Biochemist: The target is the chemotaxis protein methyltransferase CheR from Archangiaceae: MENSGTPHRSVLLVEDDPANWLTLSAVLEEAGFTVAVAESLPQAGQLLEGQPRYDAVLMDWSLGDGDARELIPLVRRRVPAAKIVLVSGQGRAAPPVQVDAVFHKGAHVDELLACLERLLSPGRG

The starting binder is a nanobody, numbered sequentially along its chain: QLQLVESGGGLVQAGGSMRLSCAASRNIADLVLGWHRQAPGKQRELVAKIHRDVTLYADSVKGRFTISRDNTKNTVYLQMNSLKVEDTAVYYCAARNKRKPPSYWGQGTQVTVSS

Here is the predicted structure of the unmutated complex.
């Protein structure tokens, strides 16, 4: 029945809008990811300091309490293998940032899933 | 630890209505709550989710099913109207803290819709 040889992939979703994260977390869970949600920079910091195992961190560019990109150094220190995906609103050029991908909120969620599959594929270095 | 107990399932004719209840052993106010179902030979699928006042429904049930909660009774509900034979399944209540996988699951309640 359950195949224990396939690891469950874990995502930290940093997003302060409940409608957005409820939808995104449901999409990710249906695709087989386990999802932890942080609605603020302090919540995300607490989860990252707790020695977590995340394969990816999806961060909304702007949170109500600040710039989620401030988390990048912490993610790189605490979960160095994690892929970072920056979730961006429309109409804005992203400044230079060391992230693994950018997902635009207006795009279809299948594009997000395809992006994660590419970033997390075995053998990609 | 969180325990969930579903009730309210049974046999109903197509076009009928049924209300499922899920009693939680703890406060549910800030939990992500949901209903899933598993029909014979199929994978478990999401039916509905709720967090505070925000809801999400599977396309197959929109307009027919309503998820709701009563925080004073630590209970989440699924009102199912205009039932179809395709709605026949074991329905499971699920809950989780938004910051922590995994979800907690009830034992399930059978809903059978006859034509």
């Amino acid at each position: 029945m359950e195949n224990s040889g396939t690891p469950h992939r874990s995502v930290l979703l940093v997003e302060d809008d409940p409608a957005n994260w409820l939808t995104l977390s449901a999409v990710l869970e249906e695709a087989g990811f386990t999802v932890a949600v942080a609605e603020s920079l302090p919540q995300a910091g607490q989860l990252l300091e707790g020695q977590p195992r995340y394969d990816a961190v999806l961060m909304d560019w702007s949170l109500g309490d600040g710039d989620a990109r401030e988390l990048i150094p912490l993610v790189r220190r605490r979960v160095p293998a994690a892929k970072i995906v920056l979730v961006s609103g429309q109409g804005r050029a992203a400044p230079p940032v060391q992230v693994d991908a950018v997902f635009h909120k207006g795009a279809h969620v299948d594009e997000l899933l395809a992006c994660l599959e590419r970033l997390l594929s075995p053998g990609r270095g | 630890q969180l325990q969930l107990v579903e009730s309210g399932g049974g046999l109903v004719q197509a076009g009928g209505s049924m209300r499922l209840s899920c009693a939680a052993s703890r406060n549910i106010a800030d939990l992500v709550l949901g209903w899933h179902r598993q029909a014979p030979g199929k994978q478990r699928e999401l039916v509905a989710k709720i967090h505070r006042d925000v809801t999400l429904y599977a396309d197959s049930v929109k307009g027919r099913f309503t998820i709701s909660r009563d925080n004073t009774k630590n209970t989440v509900y699924l009102q199912m109207n205009s039932l179809k034979v395709e709605d026949t399944a074991v329905y499971y209540c699920a809950a989780r803290n938004k910051r922590k996988p995994p979800s907690y699951w009830g034992q399930g309640t059978q809903v059978t819709v006859s034509s």

Structural biologist: Every structure here, and every gain, loss or tie in binding, is computed rather than measured.

Biochemist: Could H51->Y, in the binder's CDR2, boost its affinity for CheR?

Structural biologist: Yes, it is predicted to boost binding. Histidine and tyrosine both rest against the target's W21, a tryptophan on a helix. The partner is unchanged, so I can only infer that the larger ring covers it better. This candidate becomes the parent sequence.

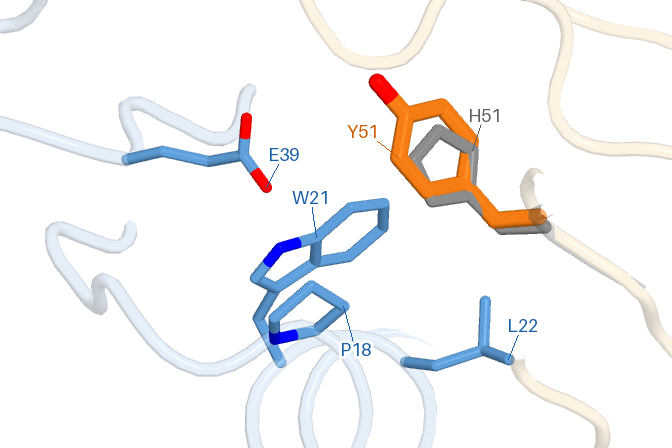
H51->Y near target P18, W21, L22 and E39, with the old side chain gray, the new one orange and target residues blue. Only one of the repeated predictions is pictured each time, with dashes for its possible hydrogen bonds; only those that persist from model to model count as bonds in the text.

Biochemist: Does the R99->L variant, changed in CDR3, bind more tightly than the parent sequence?

Structural biologist: No, it is modelled to bind about as tightly. Arginine lies against the target's L47, and leucine keeps that contact while also reaching Q43 on the same helix. The positive charge seems dispensable in this setting. The parent keeps R99.

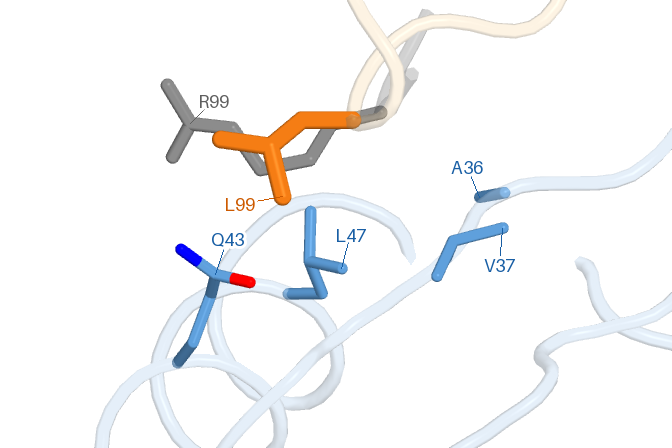
R99->L beside target A36, V37, Q43 and L47.

Biochemist: Is binding enhanced by V54->E/L56->T/K98->L?

Structural biologist: No, predicted binding is greatly diminished. In CDR2, E54 still meets target P18 and A19 but loses valine's contact with L22, which T56 continues to touch. In CDR3, L98 retains target W21, E39 and the backbone hydrogen bond to V37, and adds packing against V37. More polar side chains may suit the hydrophobic helix face poorly, or the lysine may be missed near acidic E39. The effects cannot be separated, and none of the changes is kept.

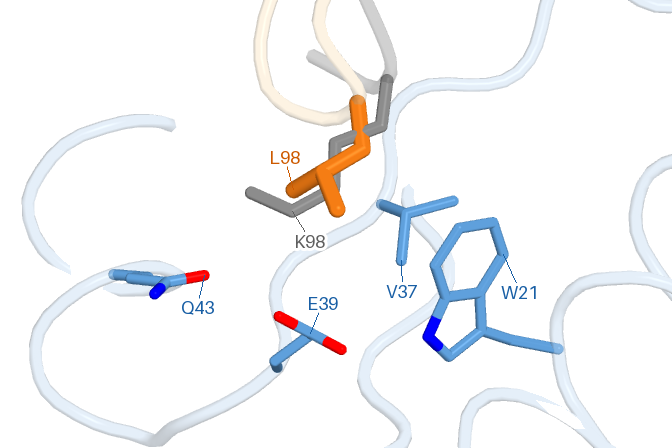
K98->L among target W21, V37, E39 and Q43.

Biochemist: Does Y51->F give the target a stronger partner than the parent sequence?

Structural biologist: No, an equivalent one by prediction. Phenylalanine keeps the contact with target W21 and also touches P18. Removing the hydroxyl has little apparent cost, which suggests that the ring does the useful work. Y51 stays.

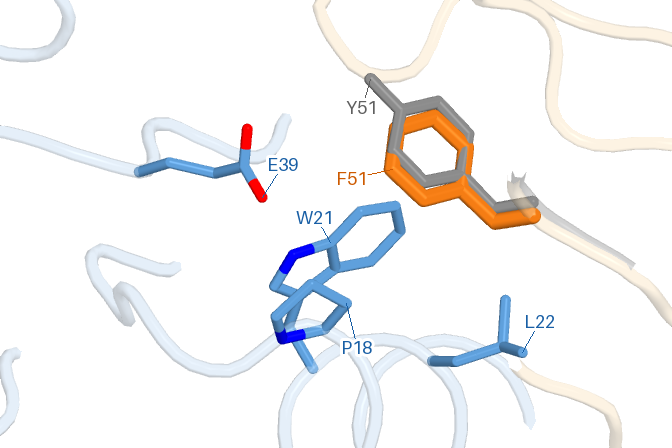
Y51->F near target P18, W21, L22 and E39.

Biochemist: Is K49->T/Y51->N/L56->W a stronger or weaker binder than the parent sequence?

Structural biologist: Far weaker in the predictions, with no dependable placement on the target. In the parent, K49 forms a salt bridge with target E29, K49 and L56 touch target L22, and Y51 meets target W21. Losing a charge pair and a ring while adding bulk at 56 could undo that CDR2 surface, though no single change can be blamed. The parent stands.

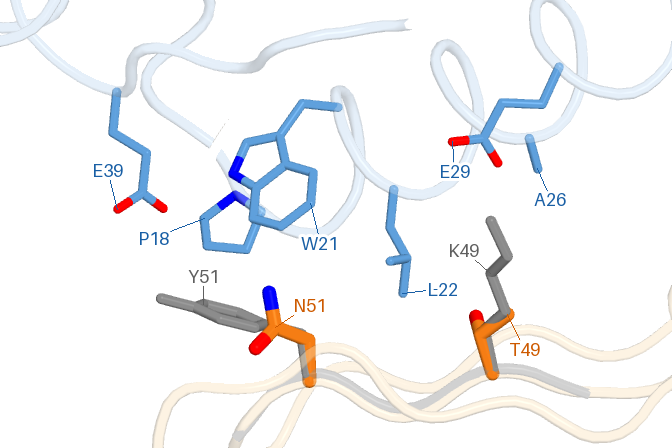
Y51->N and K49->T, overlaid on the parent's pose, with target P18, W21, L22, A26, E29 and E39.

Biochemist: Is the Y51->D/R96->I/K98->L variant a stronger binder?

Structural biologist: No, it is expected to be much weaker, and its position on CheR is uncertain. The parent's R96 pairs with target E29 and hydrogen-bonds to the backbone of target V35; an isoleucine side chain can do neither. Y51 and K98, both partners of target W21, are replaced too. The shift toward negative charge plausibly suits a site containing E29 and E39 badly. These changes are dropped.

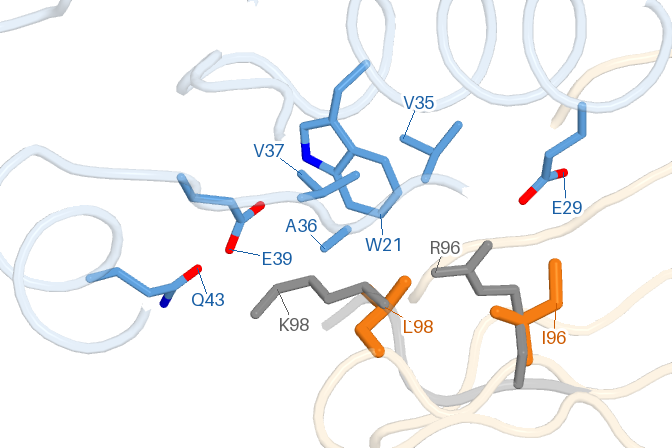
K98->L and R96->I, overlaid on the parent's pose, with target W21, E29, V35, A36, V37, E39 and Q43.

Biochemist: Could R96->Y alone boost affinity?

Structural biologist: No, it is predicted to reduce binding sharply, and no reliable bound arrangement emerges. This isolates position 96. Tyrosine is uncharged, and its rigid ring probably cannot follow arginine's path to target E29 and the V35 backbone. R96 stays.

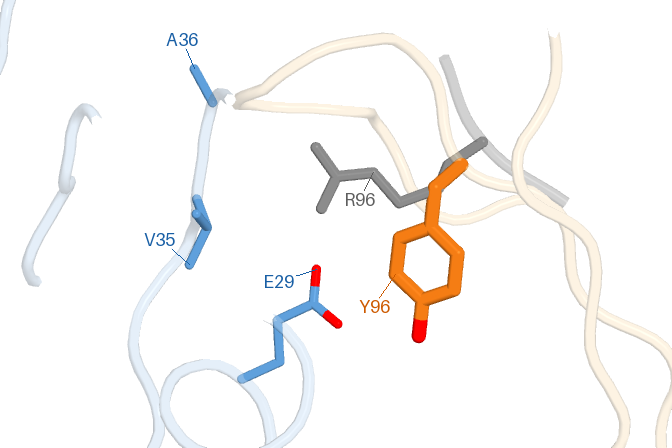
R96->Y, overlaid on the parent's pose, with target E29, V35 and A36.

Biochemist: Does V54->T/R96->K/S103->T bind more tightly than the parent sequence?

Structural biologist: Yes, more tightly as modelled. T54, similar in shape to valine, keeps target P18, A19 and L22. K96 preserves the hydrogen bond to the target's V35 backbone but gives up the E29 salt bridge, so that bridge appears optional. Neither residue at 103 makes a lasting contact. The contacts don't explain the gain, but all three changes enter the parent sequence.

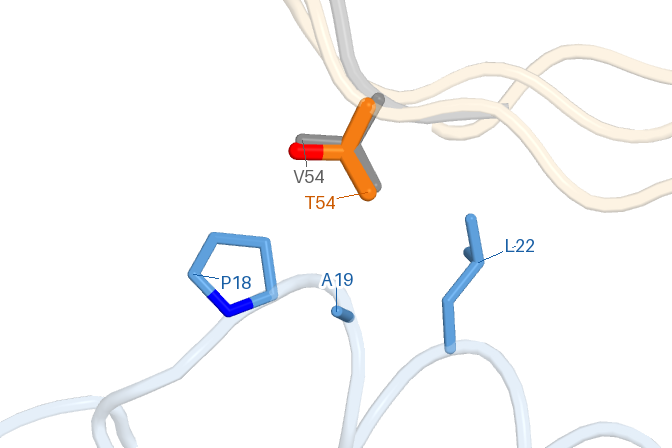
V54->T against target P18, A19 and L22.

Biochemist: Is binding enhanced by Y51->W/T54->W?

Structural biologist: No, computed binding is diminished. W51 keeps target W21 and picks up P18, while W54 keeps target P18 and A19, but both positions lose target L22. The two bulky rings may fit less snugly along this helix. Neither is carried forward.

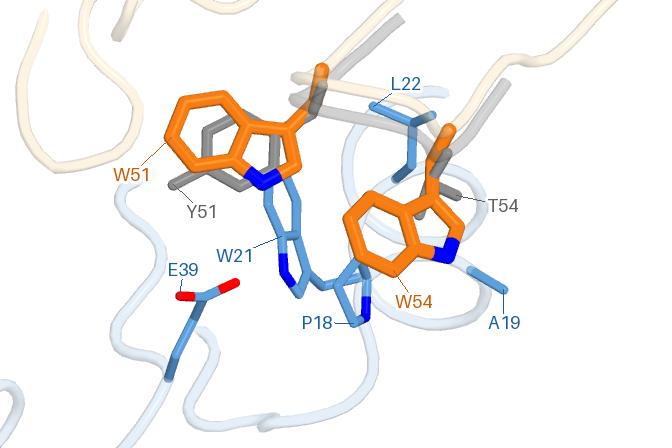
Y51->W and T54->W with target P18, A19, W21, L22 and E39.

Biochemist: Would L56->P/R99->Q give CheR a stronger partner?

Structural biologist: No, a much weaker one is predicted. L56 only grazes target L22, T23 and A26, whereas P56 sits against L22. Q99 keeps target L47 and hydrogen-bonds to Q43, which arginine leaned on, and the binder's K49 gains target A26. Those contacts don't account for the drop. Proline might strain the CDR2 backbone, or the lost charge might matter. The parent is unchanged.

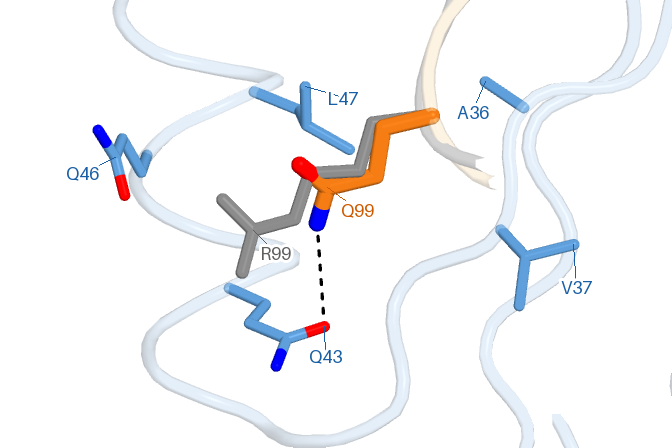
R99->Q near target A36, V37, Q43, Q46 and L47.

Biochemist: Is K100->E/P101->L, in CDR3, stronger or weaker than the parent sequence?

Structural biologist: Stronger, by prediction. P101 touches only target T34, while L101 spreads across S10, T34, V35 and A36 on the target's strands. K100 has no steady partner, and E100 merely brushes target V35 and A36. Leucine's broader coverage is a plausible cause, though this pair doesn't isolate it. Both changes join the parent sequence.

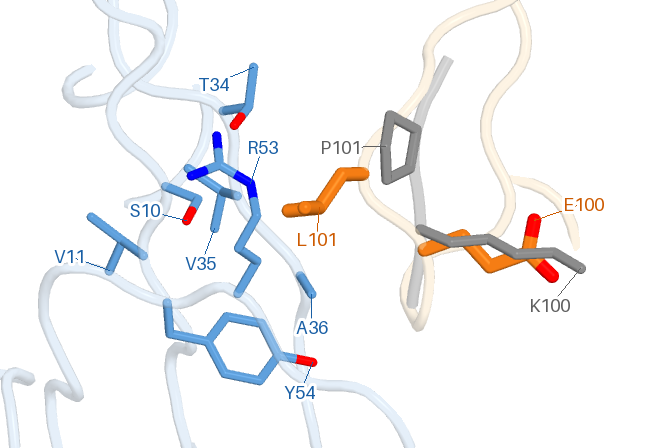
P101->L and K100->E with target S10, V11, T34, V35, A36, R53 and Y54.

Biochemist: On this new parent, is the R99->L variant a stronger binder?

Structural biologist: No, it is now computed to be far weaker. Here R99 hydrogen-bonds to target Q46 as well as touching L47. Leucine meets target Q43 and L47 but cannot make that bond, and the binder's L101 also loses target S10. The same change was neutral earlier, perhaps because arginine then had no Q46 bond to lose. R99 is retained.

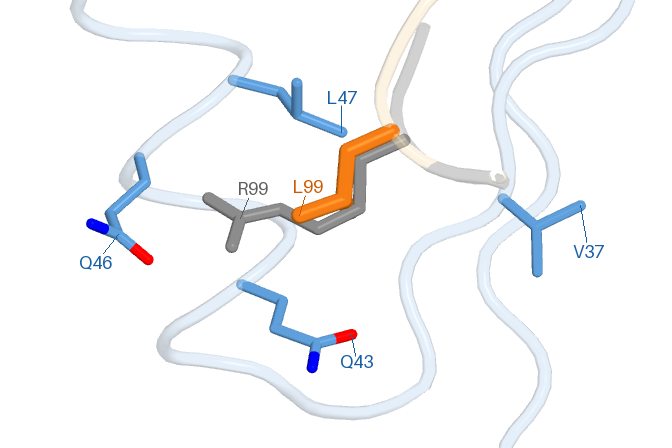
R99->L beside target V37, Q43, Q46 and L47.

Biochemist: Could T55->W/K98->Y boost affinity?

Structural biologist: No, it is expected to reduce binding. Position 55 just skims target L22 either way. Y98 keeps target W21 and the V37 backbone bond, but trades lysine's E39 salt bridge and Q43 hydrogen bond for contacts with S25, V35 and V37 and a hydrogen bond to E29.

Elsewhere, the binder's V32 gains target L22, and Y51 gains target P18 and E39. However, its K96, R99 and L101 lose their holds on target V35, L47 and S10, respectively. The new ring may unsettle the rest of CDR3. Both changes are discarded.

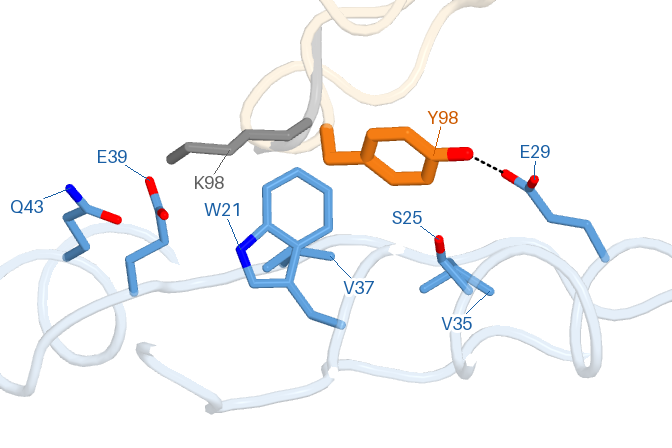
K98->Y among target W21, S25, E29, V35, V37, E39 and Q43.

Biochemist: Does Y51->L/K98->I/L101->F bind more tightly than the parent sequence?

Structural biologist: No, less tightly in the predictions. L51 keeps target W21 and adds L22, F101 extends its reach to target P7 and Y54, and the binder's R52 gains a salt bridge to target E39. I98 keeps the backbone bond but lacks lysine's polar links to target E39 and Q43. The added contacts may not repay losing those links or the ring at 51. The parent stands.

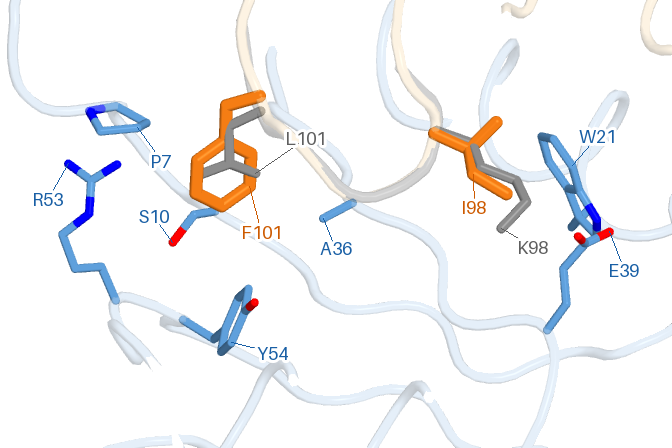
L101->F and K98->I with target P7, S10, W21, A36, E39, R53 and Y54.

Biochemist: Is binding enhanced by V32->I/L56->I/K98->M?

Structural biologist: No, modelled binding is essentially unaltered. I32, in CDR1, still meets target W21, and I56 still meets target L22. M98 lies against target W21, V37 and E39 and keeps the backbone bond, without lysine's salt bridge or Q43 hydrogen bond. A flexible, unbranched chain may therefore matter more than charge at 98, unless the isoleucines offset a loss. None of these is adopted.

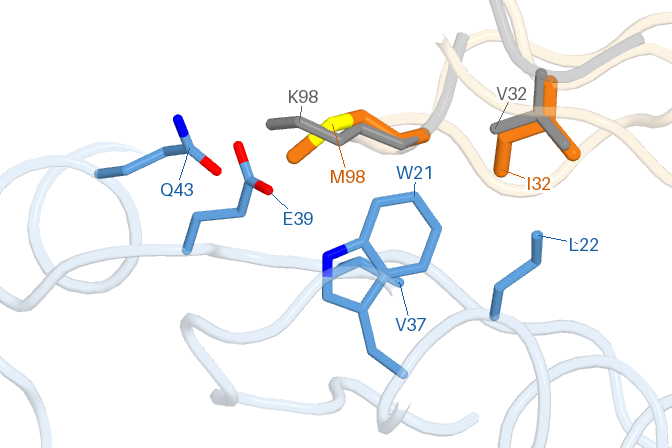
K98->M and V32->I with target W21, L22, V37, E39 and Q43.

Biochemist: Does N97->D/E100->V/L101->Y give the target a stronger partner?

Structural biologist: No, a weaker one as computed. Position 97 has no steady contact before or after, and V100 loses glutamate's light touch on target V35 and A36. Y101 hydrogen-bonds to target S10 and keeps T34 and V35 but leaves A36, while the binder's K98 gains packing on target V37. Tyrosine may fit the strands less well, though the other changes could contribute. The parent stays.

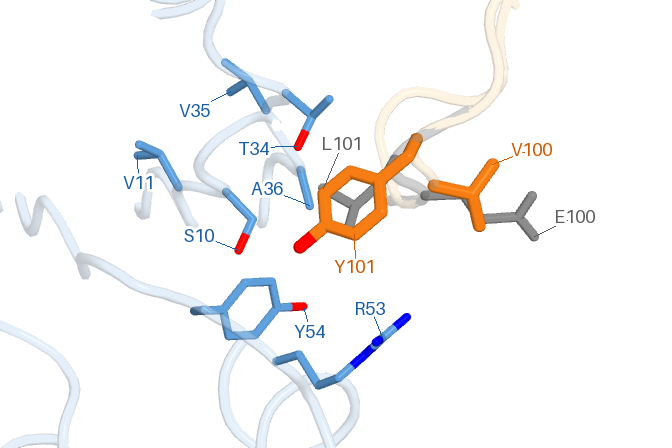
L101->Y and E100->V with target S10, V11, T34, V35, A36, R53 and Y54.

Biochemist: Is Y51->W/L101->M stronger or weaker than the parent sequence?

Structural biologist: Weaker, according to the predictions. W51 adds target P18 to its W21 contact. M101 keeps target S10 and T34 and reaches Y54, but leaves V35 and A36. Lost strand coverage or excess bulk at 51 could be responsible, and neither change is kept.

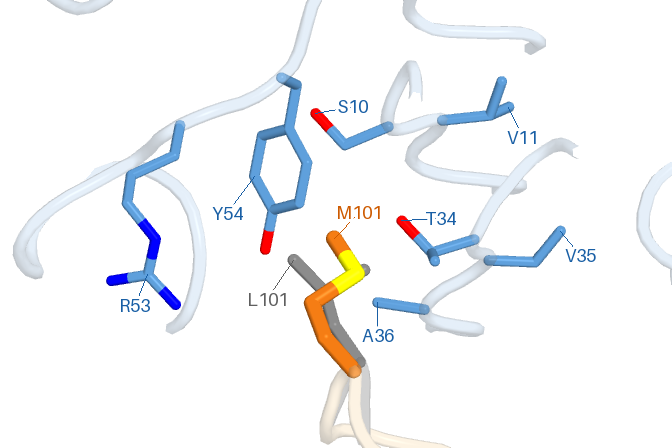
L101->M near target S10, V11, T34, V35, A36, R53 and Y54.

Biochemist: Which candidate is best overall?

Structural biologist: The one carrying H51->Y/V54->T/R96->K/K100->E/P101->L/S103->T. It is predicted to bind far better than the starting nanobody, and its interface is modelled with confidence.

Its sequence is: QLQLVESGGGLVQAGGSMRLSCAASRNIADLVLGWHRQAPGKQRELVAKIYRDTTLYADSVKGRFTISRDNTKNTVYLQMNSLKVEDTAVYYCAAKNKRELPTYWGQGTQVTVSS

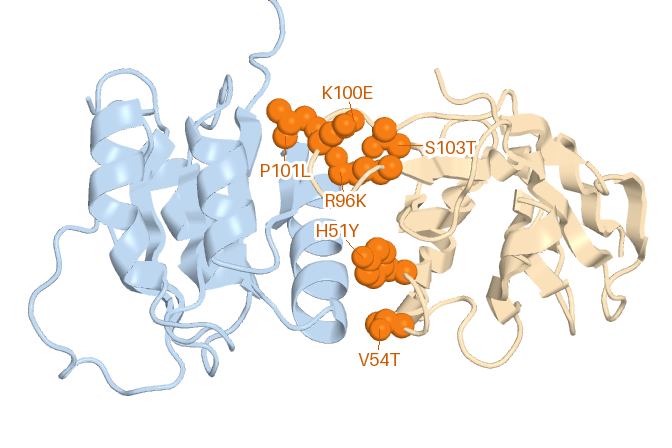
The whole final complex, with the target pale blue, the binder pale orange and side chains that differ from the start as orange spheres.

Biochemist: So what does this target want from a binder?

Structural biologist: Against the target helix bearing P18, A19, W21 and L22, the predictions favor moderately sized side chains: tyrosine or phenylalanine at binder position 51, a compact residue such as threonine at 54, and aliphatic residues at 32 and 56. The binder's K49 supplies a salt bridge to target E29.

In CDR3, they favor lysine or arginine at 96 to reach the target's V35 backbone. Position 98 pairs backbone to backbone with target V37 and suits lysine, or possibly methionine, alongside W21 and E39. Arginine at 99 serves target Q46 and L47, and leucine at 101 covers target S10 and T34 through A36.

They disfavor tyrosine at 96, and leucine at 99 once arginine reaches target Q46. Candidates with tryptophan or a small polar residue at 51, glutamate or tryptophan at 54, proline at 56, branched or aromatic residues at 98, or aromatic residues or methionine at 101 also fare worse, although those warnings all come from combined changes.